Q: How can a small protein hold a surface that combines an exposed strand edge, greasy side chains and clustered arginines? That is the problem on ribonuclease PH.

Target: MRPSGRELNEMRPVSIETGFTKHAEGSALIKIGDTHVLCTATIEDRVPPFIKGSGLGWVTAEYGMLPRATNTRMRRESTAGKQGGRTVEIQRLIGRSLRAGVDRVALGERQITVDCDVLQADGGTRCASITGGWVALRLAVNKLMKAGDVISDPLVDPVAAISCGIYAGQPVMDLDYPEDSEAGVDGNFIMTGSKQLIEVQMSAEGATFSRDQMNQLMDLAEKGVGELVAAQKAATA

Starting 74-residue minibinder: MTEKEKVEANMEEIMEAIIENFVKSYYAQSDDPYEEVEIEIKGLLIINGKVELKGGKYKKTITIRMADPEDKFQ

Structure prediction before any mutation:
């Protein structure tokens, strides 16, 4: 039995509240169980230098956690004077995941920055950031299209992510923090709404996994992404 | 358990064969606990294998992902 009492194939409760902040062109507060991430999307009419003049757009992400997002207070990275390597890796993951669903020609020569701020952490913050980040991105792009700045929809497919792992010998969907800290095998699965894989990260600590277990995790991930995409579509309808 | 059994996914046959050979060679010959190897296939796929020493145990992570324009700046 999972610590949360969930079935093996059961997601934590998902909610996505849009328009959560005033200034950003798109904003969403995603909650997956006790994991809460605020995602905002900001439009700028300029691109990074390496893209300038190409006619291509850019989408990037930044990631951080509030000091009290965790059980004990963490010092702000801005006060410490540097980002940790984990933060850099996570924000690059979010950026490339969201870019995989973007037609950069259709977006045109502009940049959208998706900021993901973890308000409360209970496992799966990077996956929640991707899923909520896409909603913020969708809303910002909708404003560009309504204004006539973008003619064809540059978001070719929703993008969502979920973690699945082997916990106490069982394949389980949507690891929370207690499970993630004790799982022998965990995987992060980033997929499109049409079930195409963007990225798979598989980790094992002092353990191995079989082909059958990998297939079980993939099946769970497809089911979970389907539910997340449905929530994304409902929030942006 | 063979390294072939470590790479189980609903992936294209070509990618599975490449992954299996990469993982087998990487994990079978790695003595460095902080070793990282990355291969890019035709600007389409990135395969990364990483070994870390964490809490007295080796953590082995395999990442398979689409190539991304930001890869040229890492």
């Amino acid at each position: 039995m999972r610590p949360s009492g969930r079935e093996l194939n059961e997601m934590r409760p998902v909610s996505i509240e849009t328009g959560f902040t005033k200034h950003a062109e798109g904003s969403a507060l995603i909650k997956i169980g006790d994991t809460h991430v605020l995602c905002t999307a900001t439009i700028e009419d300029r691109v990074p230098p390496f893209i300038k003049g190409s006619g291509l757009g850019w989408v990037t992400a930044e990631y951080g956690m509030l000091p009290r997002a965790t059980n004990t207070r963490m010092r702000r990275e801005s006060t410490a004077g540097k980002q940790g390597g984990r933060t850099v890796e996570i924000q690059r993951l979010i950026g490339r995941s969201l870019r995989a669903g973007v037609d950069r020609v259709a977006l045109g020569e502009r940049q959208i920055t998706v900021d993901c701020d973890v308000l409360q952490a209970d496992g799966g913050t990077r996956c929640a950031s991707i899923t909520g980040g896409w909603v913020a991105l969708r809303l910002a792009v909708n404003k560009l299209m309504k204004a006539g700045d973008v003619i064809s929809d540059p978001l070719v497919d929703p993008v969502a992510a979920i973690s699945c792992g082997i916990y106490a010998g069982q394949p389980v969907m949507d690891l929370d923090y207690p499970e993630d800290s004790e799982a022998g095998v965990d995987g992060n699965f980033i997929m499109t709404g049409s079930k195409q894989l963007i990225e798979v990260q598989m980790s094992a600590e002092g353990a191995t996994f079989s082909r059958d277990q990998m297939n079980q995790l993939m099946d769970l991930a497809e089911k979970g992404v389907g539910e997340l995409v449905a929530a994304q579509k409902a929030a942006t309808a | 358990m063979t390294e072939k059994e470590k790479v189980e996914a609903n992936m294209e046959e070509i990618m599975e064969a490449i992954i299996e050979n990469f993982v087998k060679s990487y994990y079978a010959q790695s003595d460095d606990p902080y070793e990282e190897v990355e291969i890019e296939i035709k600007g389409l796929l990135i395969i990364n294998g990483k070994v870390e020493l964490k809490g007295g145990k080796y953590k082995k992570t395999i990442t398979i992902r689409m190539a991304d324009p930001e890869d040229k700046f890492q």

A: It has to reconcile hydrogen bonding, packing and charge. All structures and outcomes here are computed, not measured. Each trial changes the best binder so far, the reference; swapped residues are the binder's, and their partners are the target's.

Q: Trial 1 is E8V/K57E. Glu8 has no steady partner, and Lys57 grazes Glu205. Is predicted binding worse?

A: No, it is about equivalent, so the reference stays. Val8 finds no partner, and Glu57 only brushes Glu205 and Gly206. Both seem peripheral.

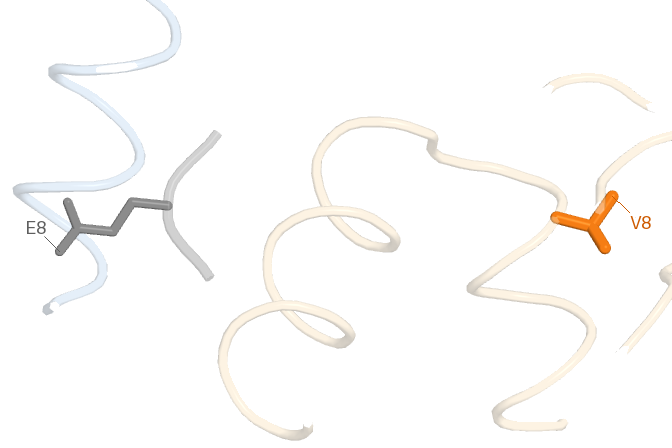
E8V, with no target residue near enough to draw; close-ups show old side chains gray, new ones orange and target residues blue. The close-ups each come from a single predicted structure, whose polar contacts are dashed; the text follows the consensus of the predictions, so the two can differ.

Q: Would N21H/Y27F, at two first-helix positions without steady contacts, improve the predicted hit?

A: Yes, and it becomes the reference. His21 remains unengaged, while Phe27 rests against Ala204 and Phe209. Shedding the hydroxyl may suit that nonpolar patch, though neither swap is isolated.

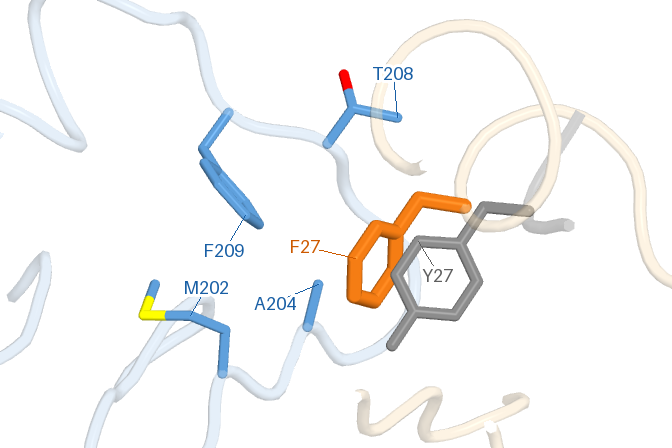
Y27F beside target Met202, Ala204, Thr208 and Phe209.

Q: Strand residue Lys60 pairs its backbone with Ala204. Would K60G loosen the modelled grip?

A: Yes, greatly. The hydrogen bond survives, but binder Lys50 loses its salt bridge to target Glu89. Glycine's flexibility may unsettle the strand.

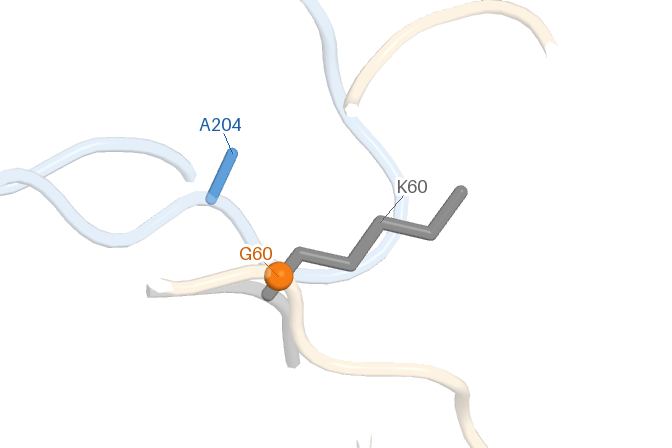
K60G beside target Ala204.

Q: Next is Y58Q/R65Y. Tyr58 pairs its backbone with Gly206; Arg65 lies against Glu199 and the like-charged Arg96. Does predicted binding weaken or strengthen?

A: It weakens. Tyr65 keeps both neighbours without the repulsion, but Gln58 loses the backbone bond, and binder Pro69 leaves target Trp58. Either swap could be responsible.

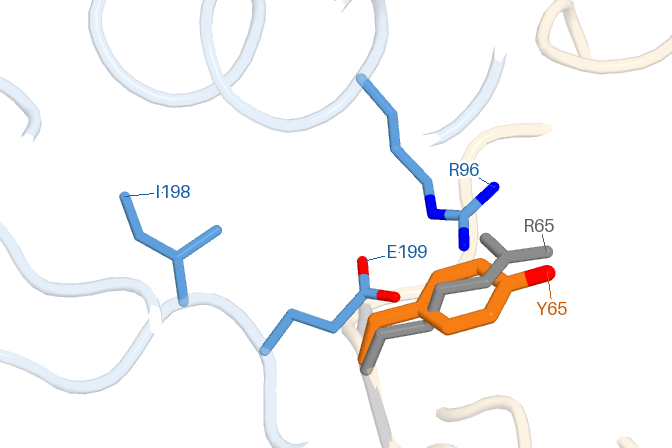
R65Y beside target Arg96, Ile198 and Glu199.

Q: Glu70, in the last helix, touches Trp58 and forms a salt bridge with Arg99. Is E70K a predicted improvement or a liability?

A: A liability. Lys70 still reaches Trp58, but the bridge is gone, probably because a positive charge now faces arginine.

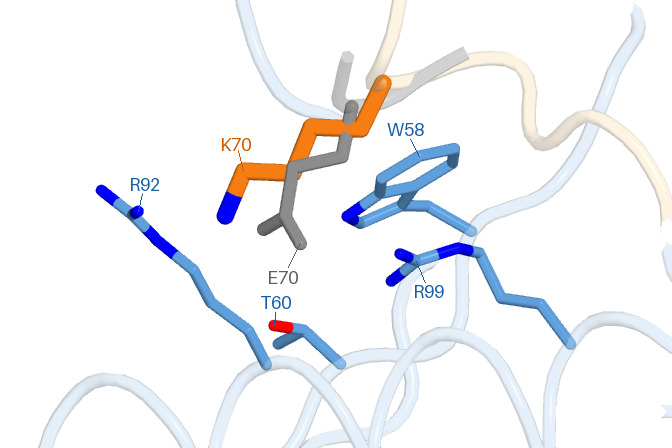
E70K beside target Trp58, Thr60, Arg92 and Arg99.

Q: F27Y/K60M changes Phe27, against Ala204 and Phe209, and Lys60, paired with Ala204. Is predicted binding worse?

A: Yes. Tyr27 moves to Thr208, and other first-helix contacts slip, while Met60 keeps the backbone bond. The restored hydroxyl or the missing charge could explain it.

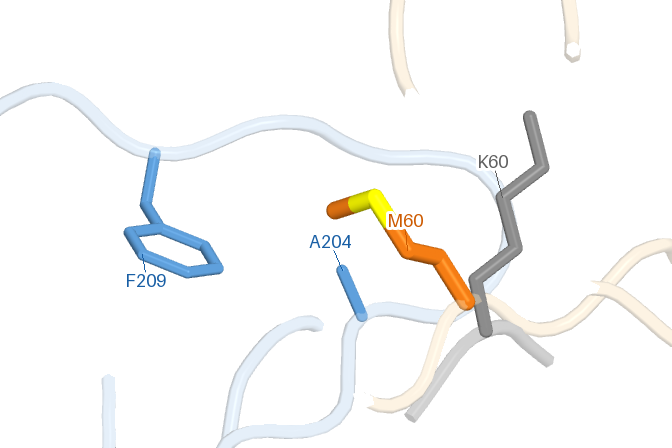
K60M beside target Ala204 and Phe209.

Q: Lys60 and Ile64 pair their backbones with Ala204 and Val200. Would K60R/I64V improve the predicted hit?

A: No, it is a lateral change and is not kept. Both bonds persist. Arginine stays long and positive, and valine stays branched and strand-friendly, which likely explains the tolerance.

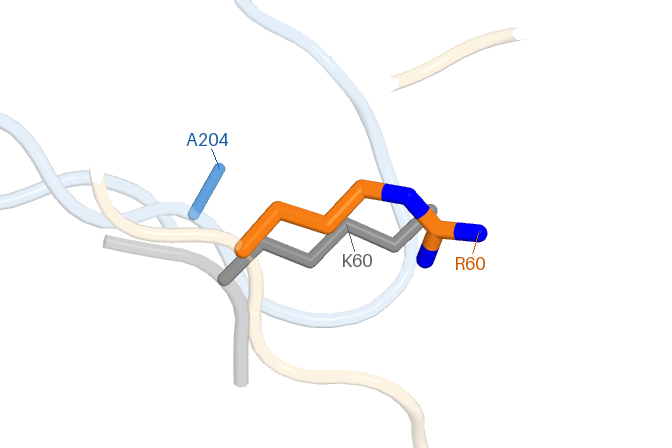
K60R beside target Ala204.

Q: Val23 touches Phe209, while Gln74 skims Arg92. Would V23F/Q74E loosen the modelled grip?

A: No, it stays about the same, as does the reference. Phe23 adds Met202, Ser203 and Ala204, and Glu74 still only skims Arg92. Broader contact brings no evident gain.

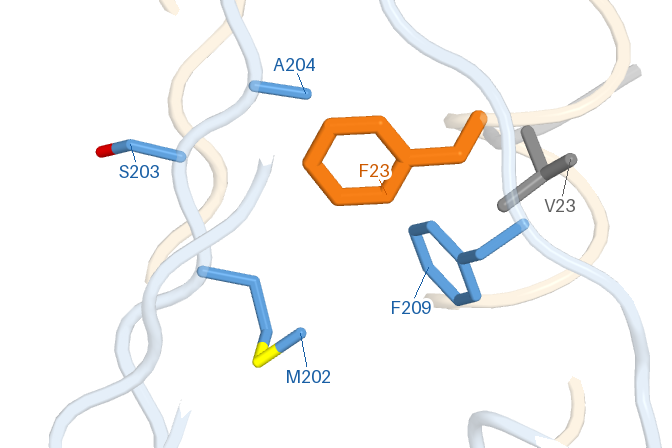
V23F beside target Met202, Ser203, Ala204 and Phe209.

Q: Met15 lies on Leu197, Glu199 and Val200, and Lys57 grazes Glu205. Does M15F/K57E weaken or strengthen predicted binding?

A: It weakens it. Phe15 keeps those partners, and Glu57 remains marginal. Since K57E appeared in a neutral pair earlier, the rigid ring may be the poorer fit, though that is unproven.

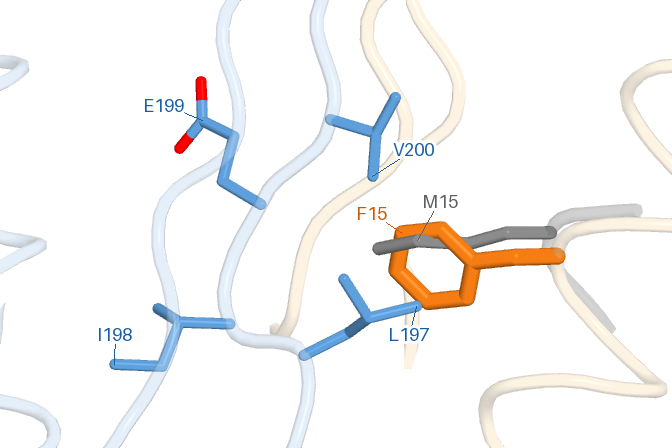
M15F beside target Leu197, Ile198, Glu199 and Val200.

Q: Is K60I, at the lysine paired with Ala204, a predicted improvement or a liability?

A: A severe liability. The backbone bond holds, but binder Met15, Glu20 and Val23 lose target Glu199, Arg211 and Phe209, respectively. Isoleucine favors strands, so that preference seems insufficient; this position may need length and positive charge.

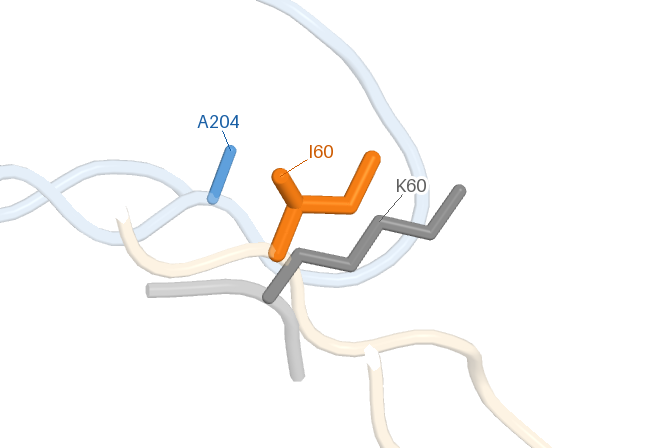
K60I beside target Ala204.

Q: Glu16 brushes Asn215 and Met218, and Pro69 sits on Trp58. Is E16K/P69K predicted to bind worse?

A: Yes. Lys16 gains a hydrogen bond to Asn215, but Lys69 has no steady partner, and binder Glu70 trades target Arg99 for Arg104. Losing proline's packing may outweigh the new bond.

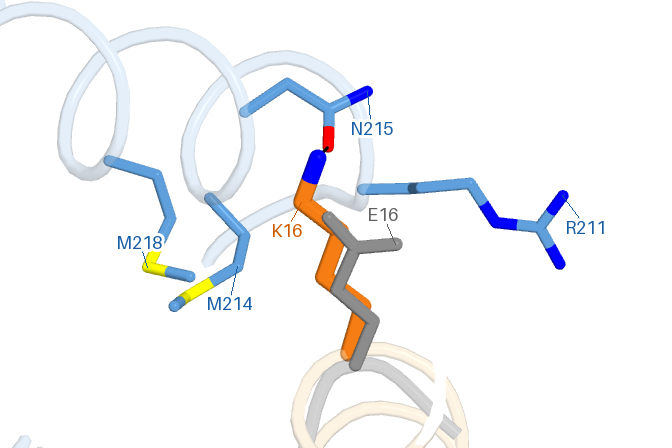
E16K beside target Arg211, Met214, Asn215 and Met218.

Q: Lys60 pairs with Ala204, and Arg65 lies against Arg96 and Glu199. Would K60R/R65E improve the predicted hit?

A: No, it is a major setback, with no reliable binding arrangement emerging. K60R's earlier tolerance casts suspicion on Glu65, which might attract Arg96 but repel Glu199.

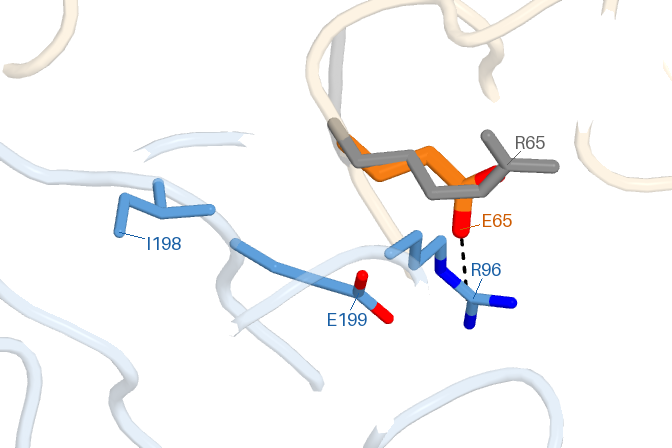
R65E beside target Arg96, Ile198 and Glu199.

Q: Would P69L, replacing the proline on Trp58, loosen the modelled grip?

A: Yes, drastically, and the binder can no longer be placed with confidence. Leucine is also nonpolar, so proline's compact ring and backbone restraint probably matter.

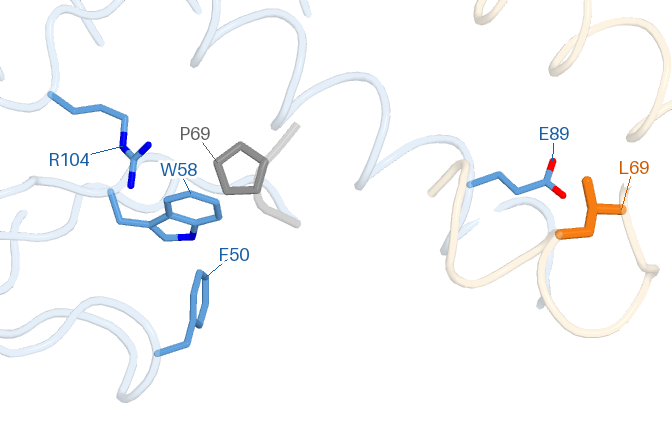
P69L overlaid on the reference pose, beside target Phe50, Trp58, Glu89 and Arg104.

Q: Strand residue Thr61 hydrogen-bonds to Ser203. Does T61S weaken or strengthen predicted binding?

A: It strengthens it, giving a new reference. Ser61 touches Ser203 without that bond, and binder Lys50 loses its bridge to target Glu89. The contacts do not explain the gain.

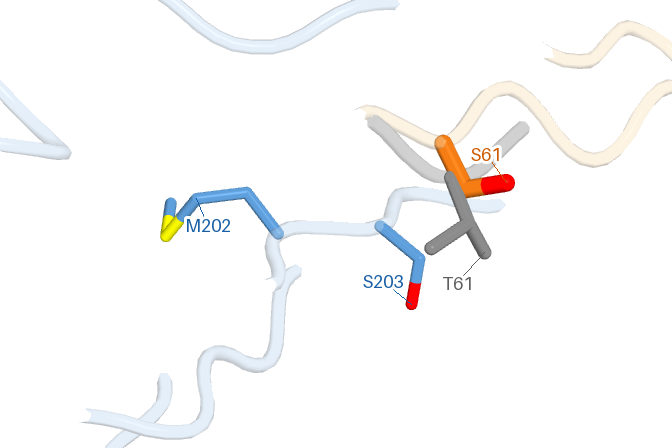
T61S beside target Met202 and Ser203.

Q: Ile39 and Gly43, in the second helix, have no steady partners. Is I39K/G43K a predicted improvement or a liability?

A: A large improvement, and it is kept. Neither lysine engages the target steadily, but the binder shifts. Its Asn10 reaches target Thr208 and Phe209, and its Ile14 meets Phe209, while its Met15 leaves Leu197 and Val200. The effect looks indirect, perhaps through helix stability or overall charge, and cannot be assigned to either swap.

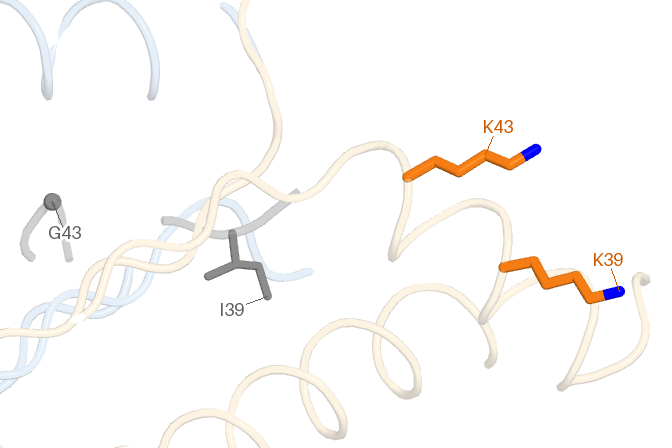
I39K/G43K, with the old binder overlaid on the new pose and no target residue near enough to draw.

Q: Which design is best overall?

A: That one, carrying N21H/Y27F/I39K/G43K/T61S. It has a confidently modelled interface and is predicted to bind far better than the start.

Final sequence: MTEKEKVEANMEEIMEAIIEHFVKSYFAQSDDPYEEVEKEIKKLLIINGKVELKGGKYKKSITIRMADPEDKFQ

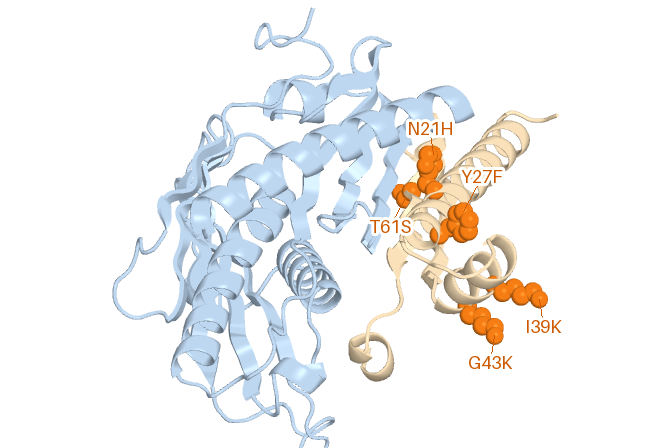
The final complex, with the target pale blue, the binder pale orange and side chains changed from the start as orange spheres.

Q: What does this target want from a binder?

A: The predictions favor a strand whose positions 58, 60, 62, 64 and 66 pair with the target's backbone from Gly206 to Ile198. Position 60 prefers a long, positive side chain; the final Lys60 also hydrogen-bonds to Ala207's backbone and touches Phe209. Serine is favored over threonine at 61.

In the shifted first helix, nonpolar Ile14, Ile18 and Phe22 cover target Phe209, Met214, Val200 and Leu197. Binder Glu16 and Glu20 bridge to target Arg211, and His21 now bonds to Asn215. Phe27 no longer makes a steady contact. Further along, the predictions favor proline at 69 against target Trp58, an acid at 70 facing Arg99, and the lysine pair at 39 and 43.

They argue against glycine or isoleucine at 60, leucine at 69, lysine at 70 and, less certainly, glutamate at 65.